# A nanobody against a streptococcal ribosomal RNA small subunit methyltransferase

Target sequence: MVDYGSQVLLNSLEFNQGETLLDLGCGYGPLGISLAKVQGIKPTMVDINNRAIDLAKQNANKNGVDADIYQSNIYEKVTGTFDHVISNPPIRAGKQVVHAIISESINYLNVGGDLTIVIQKNKVPQVQKRKWKKFSEMLRF

Starting nanobody (VHH) sequence: QVQLQESGGGLVQAGGSLRLSCAASGSPVSSYTLTWYRQAPGKQREWVATMSEGGRILYASSVEGRFTLSRDNAKNTVYLQMNSLKPEDTAVYYCNLRSGRSNYWGQGTQVTVSS

Predicted starting complex, target first:
Amino acid sequence: MVDYGSQVLLNSLEFNQGETLLDLGCGYGPLGISLAKVQGIKPTMVDINNRAIDLAKQNANKNGVDADIYQSNIYEKVTGTFDHVISNPPIRAGKQVVHAIISESINYLNVGGDLTIVIQKNKVPQVQKRKWKKFSEMLRF
Amino acid sequence: QVQLQESGGGLVQAGGSLRLSCAASGSPVSSYTLTWYRQAPGKQREWVATMSEGGRILYASSVEGRFTLSRDNAKNTVYLQMNSLKPEDTAVYYCNLRSGRSNYWGQGTQVTVSS
């Protein structure tokens, strides 16, 4: 099942066929693979977790998606520039990861390109779970 | 169509303060992600601070603790309070509102911090 942040991104994003996209923290590939299939973007998909990358490669193959898929810590091994960067980092990734994704994105975007990131709005405190709900917010840069 | 007008820039000594304003017309600022960027001559545009539609605020590490982003919905205006200014803060500051495919920029306001 695609998580909520990924569902929000998929439902909200409209790209043109043939545009390049960097899926930063791709996991098993739900965003990059789905966007390639449905909207015809050309994905590069990276994640720090090698097991996630192995799954993403398997899923891309099963879905007939031609994607460049490899291990990278955020932008560490990423080269070139893209029309779009997307990311749905887990809440435990922390503030420093979110800030790095935003601050460094300029180095990986084509002119007129954009970054779309989902961030967690709040964590629900244990004593107040019934009065709070966990949200994601989609931000575009 | 949203129009943005930045103001509040100027020349200030290091350690000083300025408050930038971004006044919007045509749509409520609360419907947009609000971002301040800055760009010094010959350098890439740099992210400074962002406020989400839900009110979450993010700051670049270089300005955190010194800059405060706020929004006044009644005046339809976004503010960037800049304290403890350094010469490295010298740049043109741009206000940006973004939602979906909508992407609006102001003209920029110059901030110059002298040593």
């Amino acid at each position: 099942m695609v998580d909520y942040g990924s569902q929000v991104l998929l439902n909200s994003l409209e790209f043109n066929q043939g545009e390049t996209l960097l899926d930063l923290g791709c996991g098993y590939g739900p965003l990059g693979i789905s966007l390639a299939k449905v909207q015809g973007i050309k994905p590069t998909m990276v994640d720090i977790n090698n097991r996630a990358i192995d799954l993403a490669k398997q899923n891309a193959n099963k879905n007939g998606v031609d994607a460049d898929i490899y291990q990278s810590n955020i932008y560490e091994k990423v080269t070139g520039t893209f029309d779009h960067v997307i990311s749905n980092p887990p809440i435990r990734a922390g503030k420093q990861v979110v800030h790095a994704i935003i601050s460094e994105s300029i180095n990986y975007l084509n002119v007129g390109g954009d970054l779309t990131i989902v961030i967690q709005k709040n964590k629900v405190p244990q004593v107040q779970k019934r009065k709070w709900k966990k949200f994601s917010e989609m931000l575009r840069f | 169509q949203v129009q943005l007008q930045e103001s509040g820039g100027g020349l200030v000594q290091a350690g000083g303060s300025l408050r930038l304003s971004c006044a919007a017309s045509g749509s409520p600022v609360s419907s947009y992600t609000l971002t301040w960027y800055r760009q010094a001559p010959g350098k890439q545009r740099e992210w400074v601070a962002t406020m989400s539609e839900g009110g979450r605020i993010l700051y670049a590490s270089s300005v955190e603790g010194r800059f405060t982003l706020s929004r006044d919905n009644a005046k339809n205006t976004v503010y960037l309070q800049m304290n403890s200014l350094k010469p490295e803060d010298t740049a043109v500051y741009y206000c940006n509102l973004r939602s979906g495919r909508s992407n609006y920029w102001g003209q920029g306001t110059q901030v110059t911090v002298s040593s």

The site spans the target's strand residues Asp114, Ile119 and Glu137 to Phe141, a helical stretch from Lys95 to Asn107, and loops carrying Glu14 and Lys121. The nanobody's CDR2 and CDR3 lie mainly against the strands, while its framework meets the helical stretch.

Every structure and binding effect here is computed, not measured. Numbering is sequential along each chain and follows no antibody scheme. Mutations always belong to the nanobody, and each candidate is compared with the parent, the best design so far.

## Around the target's Phe141 and His99

The first candidate is p.Thr50Phe + p.Arg98Tyr. In CDR2, Thr50 packs against target Phe141; in CDR3, Arg98 forms a salt bridge with target Asp114 and rests on Arg140 and Phe141. Our computational screen predicts much weaker binding. No reliable pose emerges, perhaps because two new rings crowd the same patch.

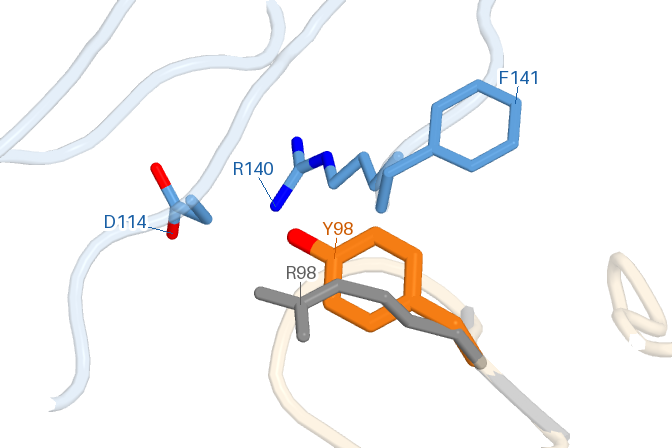
The p.Arg98Tyr variant overlaid on the parent's pose near target Asp114, Arg140 and Phe141, with the old side chain gray, the new one orange and target residues blue. Each close-up shows one of several predicted models, with close polar atoms joined by dashes; the discussion ignores those that don't recur across predictions.

In p.Leu58Ala + p.Arg101Ser, the CDR2 leucine grazes target His99, Ile102, Ile119 and Leu139, and the CDR3 arginine pairs with target Glu14. Predicted binding after the change is far weaker. The placement becomes uncertain, which could reflect lost hydrophobic bulk, the lost salt bridge or both.

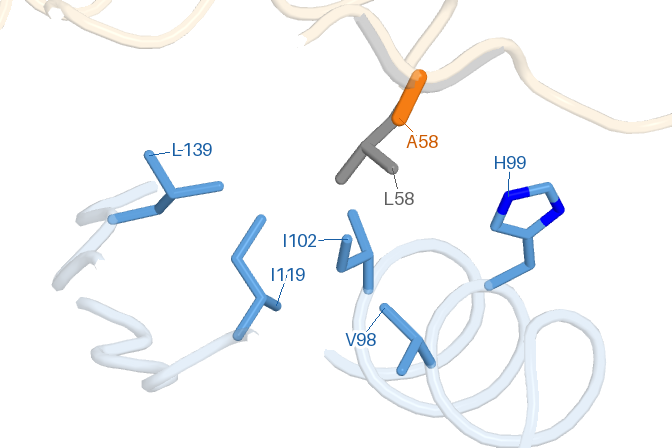
Overlay of p.Leu58Ala beside target His99, Ile102, Ile119 and Leu139.

Next comes p.Thr35Ala + p.Tyr59Phe. Thr35 in CDR1 only brushes target Phe141, and Tyr59 in CDR2 hydrogen-bonds through its backbone to target His99. Under these mutations, modelled binding is much worse, with no dependable pose. The contacts do not explain this, since phenylalanine could make the same backbone bond.

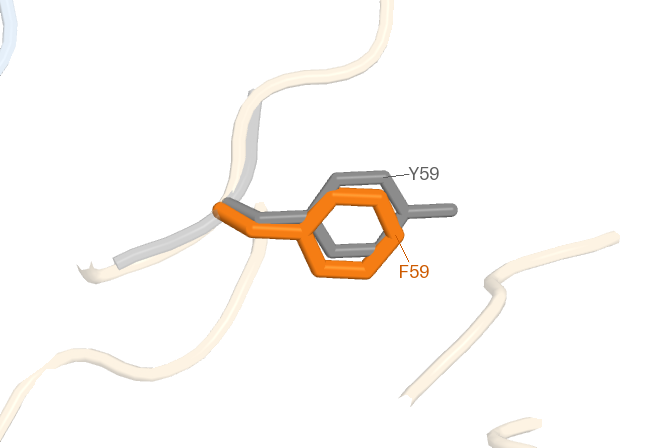
Overlay of p.Tyr59Phe, with no target residue close enough to draw.

## CDR2 and its neighbors along the strands

The pair p.Gly54Asp + p.Arg56Asn alters a glycine whose backbone bonds to target Glu137 and an arginine lying against target Lys121. It is predicted to be roughly neutral for binding, and the parent stays. Asn56 hydrogen-bonds to Glu137, but Asp54 brings a negative charge near that same carboxylate, so the effects may cancel.

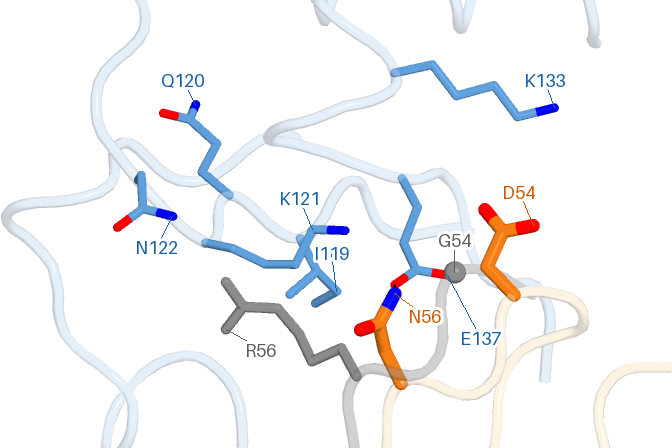
The p.Gly54Asp + p.Arg56Asn pair near target Ile119, Lys121 and Glu137.

In p.Thr33Tyr + p.Ser52Lys, the CDR1 threonine lightly touches target Leu139 and Arg140, while the serine packs against and hydrogen-bonds to target Glu137. With these introduced, computed affinity falls steeply. No convincing complex forms. Lysine complements glutamate in charge, but either replacement may be too large.

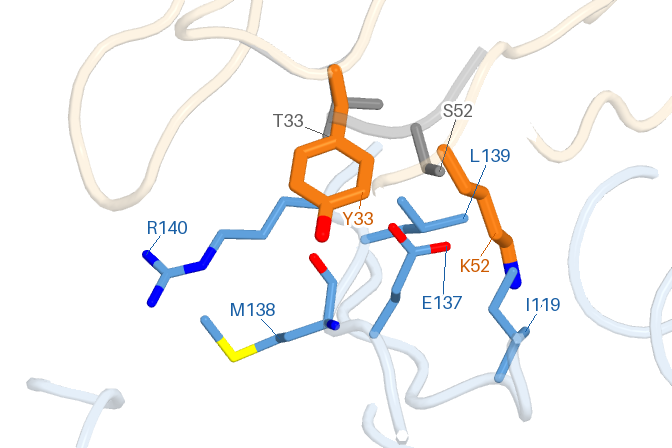
Overlay of p.Thr33Tyr + p.Ser52Lys along target Glu137 to Arg140.

The candidate p.Ser52Leu + p.Arg98Glu changes the partners of target Glu137 and Asp114. The screen predicts a large loss of binding and finds no settled pose. Leucine lacks serine's hydroxyl, and glutamate would face Asp114 with a like charge, so either could be responsible.

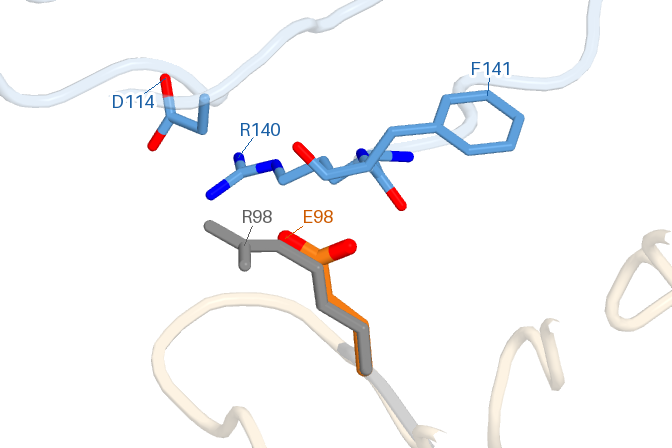
Overlay of p.Arg98Glu near target Asp114, Arg140 and Phe141.

The same hydrogen-bonding serine and salt-bridging arginine change in p.Ser52Asn + p.Arg98Tyr. Binding afterward is expected to be far weaker, again without a trustworthy pose. Both candidates containing Tyr98 have fared badly, but so has each one replacing Ser52, leaving the cause open.

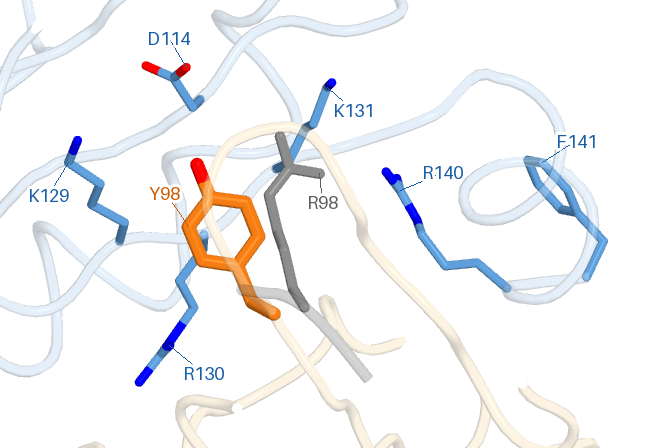
The p.Arg98Tyr substitution with target residues including Asp114, Arg140 and Phe141.

In p.Thr33Tyr + p.Thr50Lys, two threonines are replaced, one skimming target Leu139 and Arg140, the other resting on target Phe141. Under this pair, predicted binding is much worse. The nanobody has no clear placement; plausibly tyrosine lacks room, or lysine carries charge into a nonpolar patch.

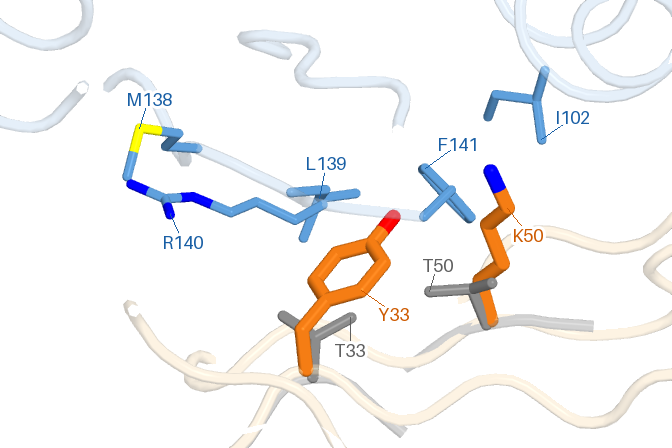
Overlay of p.Thr33Tyr + p.Thr50Lys near target Ile102, Leu139, Arg140 and Phe141.

The pair p.Ser52Gly + p.Leu58Ala removes the hydroxyl bonded to target Glu137 and shortens the leucine near target Ile102 and Ile119. It is computed to be strongly unfavorable. No reliable pose remains, suggesting that at least one of these side chains helps seat CDR2.

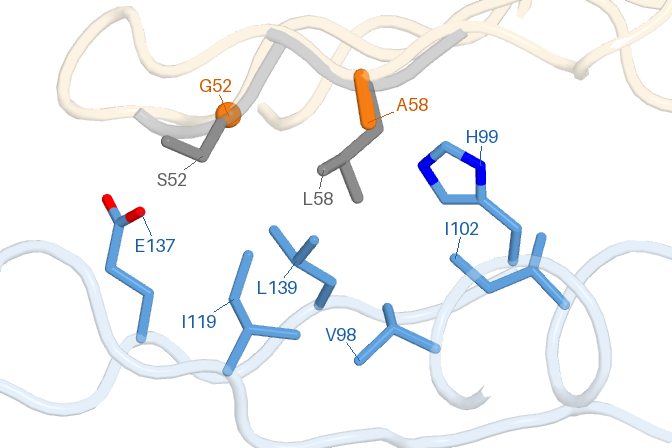
Overlay of p.Ser52Gly + p.Leu58Ala near target Ile102, Ile119, Glu137 and Leu139.

In p.Gly55Thr + p.Arg56Lys, the glycine has no lasting target contact and the arginine leans on target Lys121. With both introduced, predicted affinity holds about steady, and the parent is kept. Thr55 also makes no steady contact, Lys56 packs against target Ile119, and the nanobody's Arg98 now sits near the like-charged target Arg140. This end of CDR2 appears tolerant.

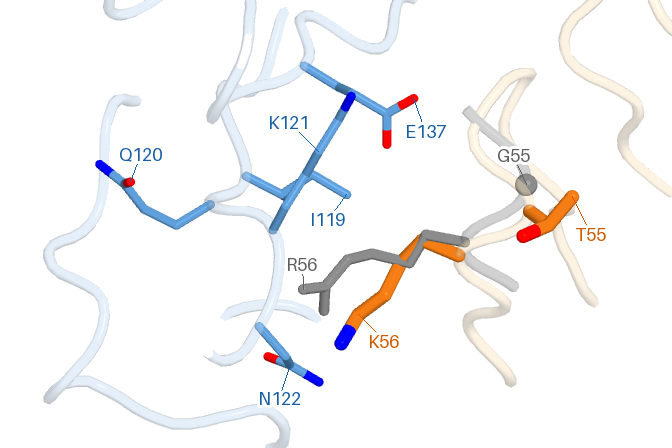
The p.Gly55Thr + p.Arg56Lys pair beside target Ile119, Lys121 and Glu137.

## CDR2 and the CDR3 backbone

The candidate p.Leu58Lys + p.Gly100Pro replaces the leucine bordering target Ile102, Ile119 and Leu139, and a CDR3 glycine whose backbone bonds to target Arg140. Our screen predicts sharply weaker binding, with no credible pose. Lysine probably suits those greasy neighbors poorly, while proline restricts the backbone and has no amide hydrogen to donate.

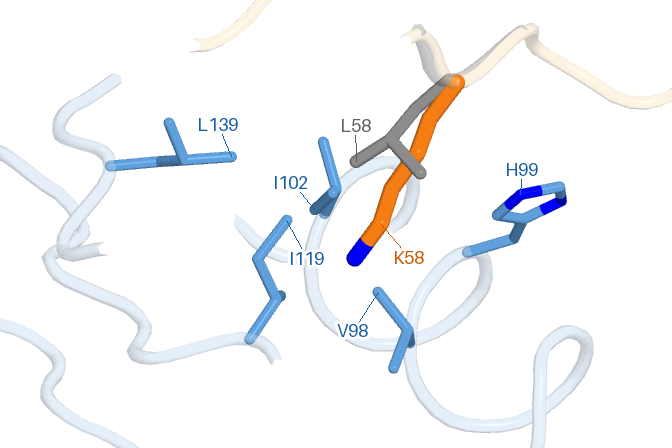
Overlay of p.Leu58Lys among target His99, Ile102, Ile119 and Leu139.

In p.Arg56Asn + p.Gly100Pro, the residues touching target Lys121 and Arg140 change together. Modelled binding after this is far weaker, and the pose is unresolved. Asn56 is tolerated alongside Asp54, so proline is the likelier cause.

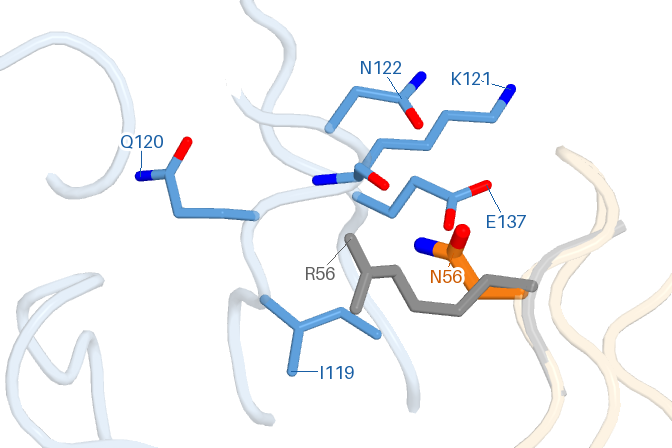
Overlay of p.Arg56Asn near target Ile119, Lys121 and Glu137.

## Contacts with the target's Glu137 and Lys121

The pair p.Gly54Asn + p.Arg56Ile revisits the backbone bond to target Glu137 and the packing against target Lys121. Under these mutations, predicted binding is better, and this candidate becomes the parent. Asn54 keeps the backbone bond and adds side-chain hydrogen bonding and packing with Glu137. Ile56 packs against target Ile119, Lys121 and Glu137. Elsewhere, the nanobody's Leu58 settles onto Ile119, and its Arg98 lies near target Arg140.

Isoleucine plausibly suits both Ile119 and the hydrocarbon stems of the charged residues, without placing a positive charge beside Lys121. This comparison cannot divide the credit between the two mutations.

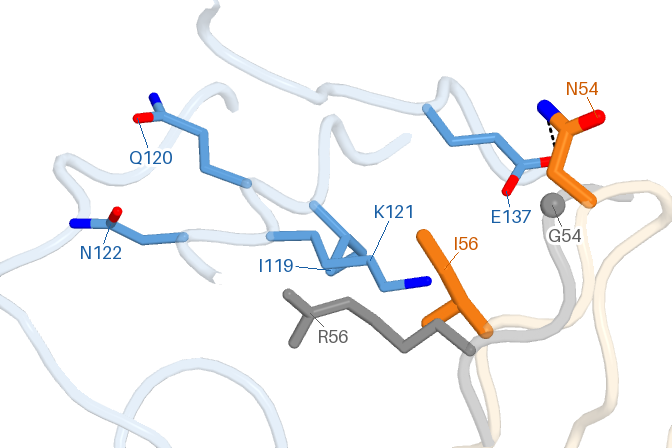
The p.Gly54Asn + p.Arg56Ile pair near target Ile119, Lys121 and Glu137.

In p.Glu53Asn + p.Asn54Arg, the glutamate just reaches target Glu137 and the asparagine bonds to it. The combination is predicted to be highly unfavorable and yields no secure pose. Charge alone would favor it, so the contacts offer no clear explanation.

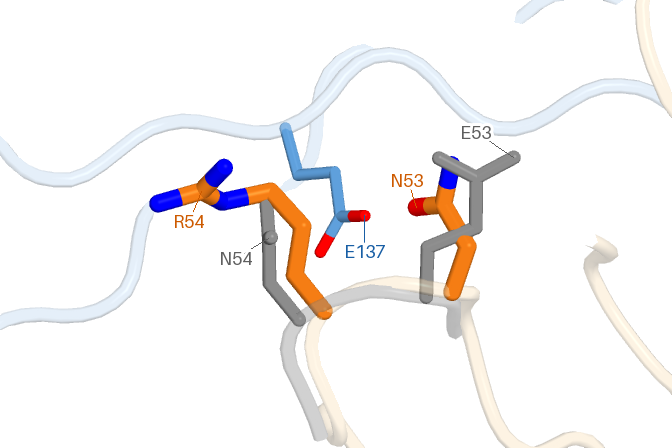
Overlay of p.Glu53Asn + p.Asn54Arg beside target Glu137.

Next, p.Glu53Lys + p.Arg101Tyr changes that same lightly touching glutamate and an arginine with no steady target contact in this parent. With these introduced, expected affinity drops sharply and the placement is uncertain. The sparse contacts do not account for this, although both candidates replacing Glu53 share the result.

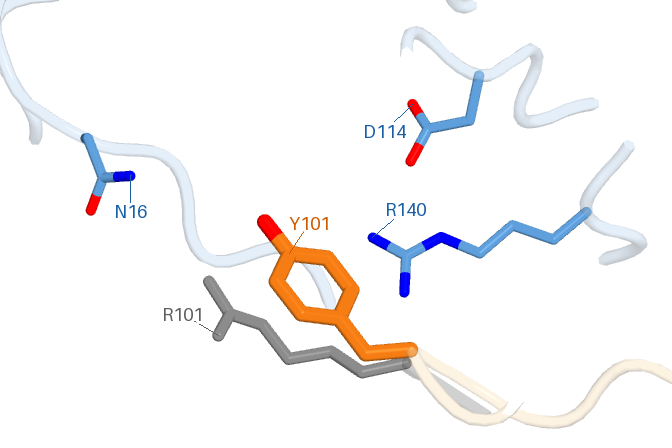
Overlay of p.Arg101Tyr near target Asn16, Asp114 and Arg140.

## CDR3 beside the target's Arg140

The candidate p.Asn54Gly + p.Arg98Phe restores glycine opposite target Glu137 and replaces an arginine that pairs with target Asp114 but also presses against the like-charged Arg140. The screen predicts stronger binding, and this becomes the parent. Gly54 retains the backbone bond to Glu137, and Phe98 packs against target Asp114, Arg140 and Phe141. The nanobody's Thr33 now packs on target Leu139 and bonds to the Arg140 backbone, while its Gln44 gains packing with target Ile106.

A neutral ring probably relieves repulsion and covers this patch well enough to outweigh the lost salt bridge, though the mutation is not tested alone. The earlier Tyr98 candidates also change Thr50 or Ser52, so their losses may stem from those partners or from tyrosine's hydroxyl.

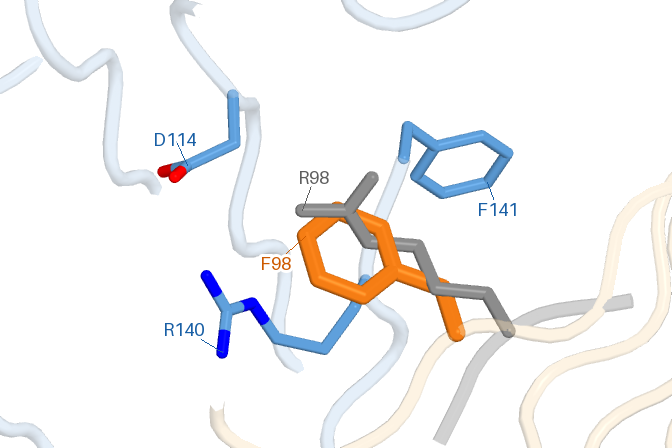
The p.Arg98Phe substitution against target Asp114, Arg140 and Phe141.

In p.Gly100Gln + p.Arg101Ile, the glycine supplies the backbone bond to target Arg140, and the arginine brushes target Glu14, Phe15 and Asn16. Computed binding after the change is much weaker, so the parent stays. Gln100 packs against target Met138 but the backbone bond is gone, and Ile101 makes no steady contact. Together with the proline candidates, this suggests that the loop depends on glycine's conformational freedom, although losing Arg101 may contribute.

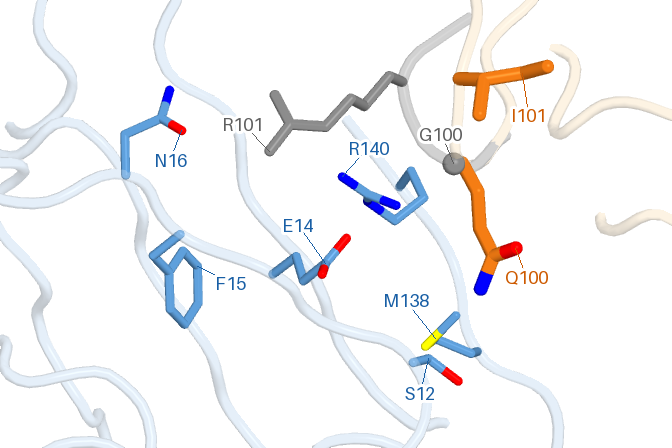
The p.Gly100Gln + p.Arg101Ile pair near target Glu14, Phe15, Asn16, Met138 and Arg140.

## The interface as a whole

The best design differs from the start by p.Arg56Ile + p.Arg98Phe. It is predicted to bind far better, with a confidently modelled interface.

Final sequence: QVQLQESGGGLVQAGGSLRLSCAASGSPVSSYTLTWYRQAPGKQREWVATMSEGGIILYASSVEGRFTLSRDNAKNTVYLQMNSLKPEDTAVYYCNLFSGRSNYWGQGTQVTVSS

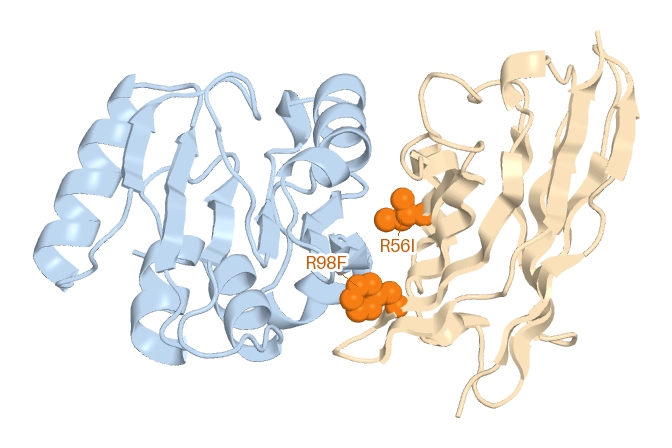
The final complex, with the target pale blue, the nanobody pale orange and side chains that differ from the start as orange spheres.

The predictions favor uncharged, hydrophobic side chains at two nanobody positions: isoleucine at 56, against target Ile119 and Lys121, and phenylalanine at 98, against target Asp114, Arg140 and Phe141. Around these, they favor small residues along the target's strand. Ser52 and the Gly54 backbone bond to Glu137, Thr33 and the Gly100 backbone bond to Arg140, and Thr50 packs on Phe141. Position 54 also accepts asparagine.

On the helical side, the modelled interface keeps the nanobody's Trp47 against target His99, Ile102 and Ser103. Its Tyr59 backbone bonds to target His99, its Gln44 to target Asn107, and its Glu64 pairs with target Lys95.

The predictions argue against bulky replacements at 33 and 50, any tested replacement of Ser52, Glu53 or Gly100, shortening or charging Leu58, and glutamate at 98. They also give reason for caution at Thr35, Tyr59 and Arg101. All these warnings come from paired mutations, so they are firmer for the combinations than for any single residue.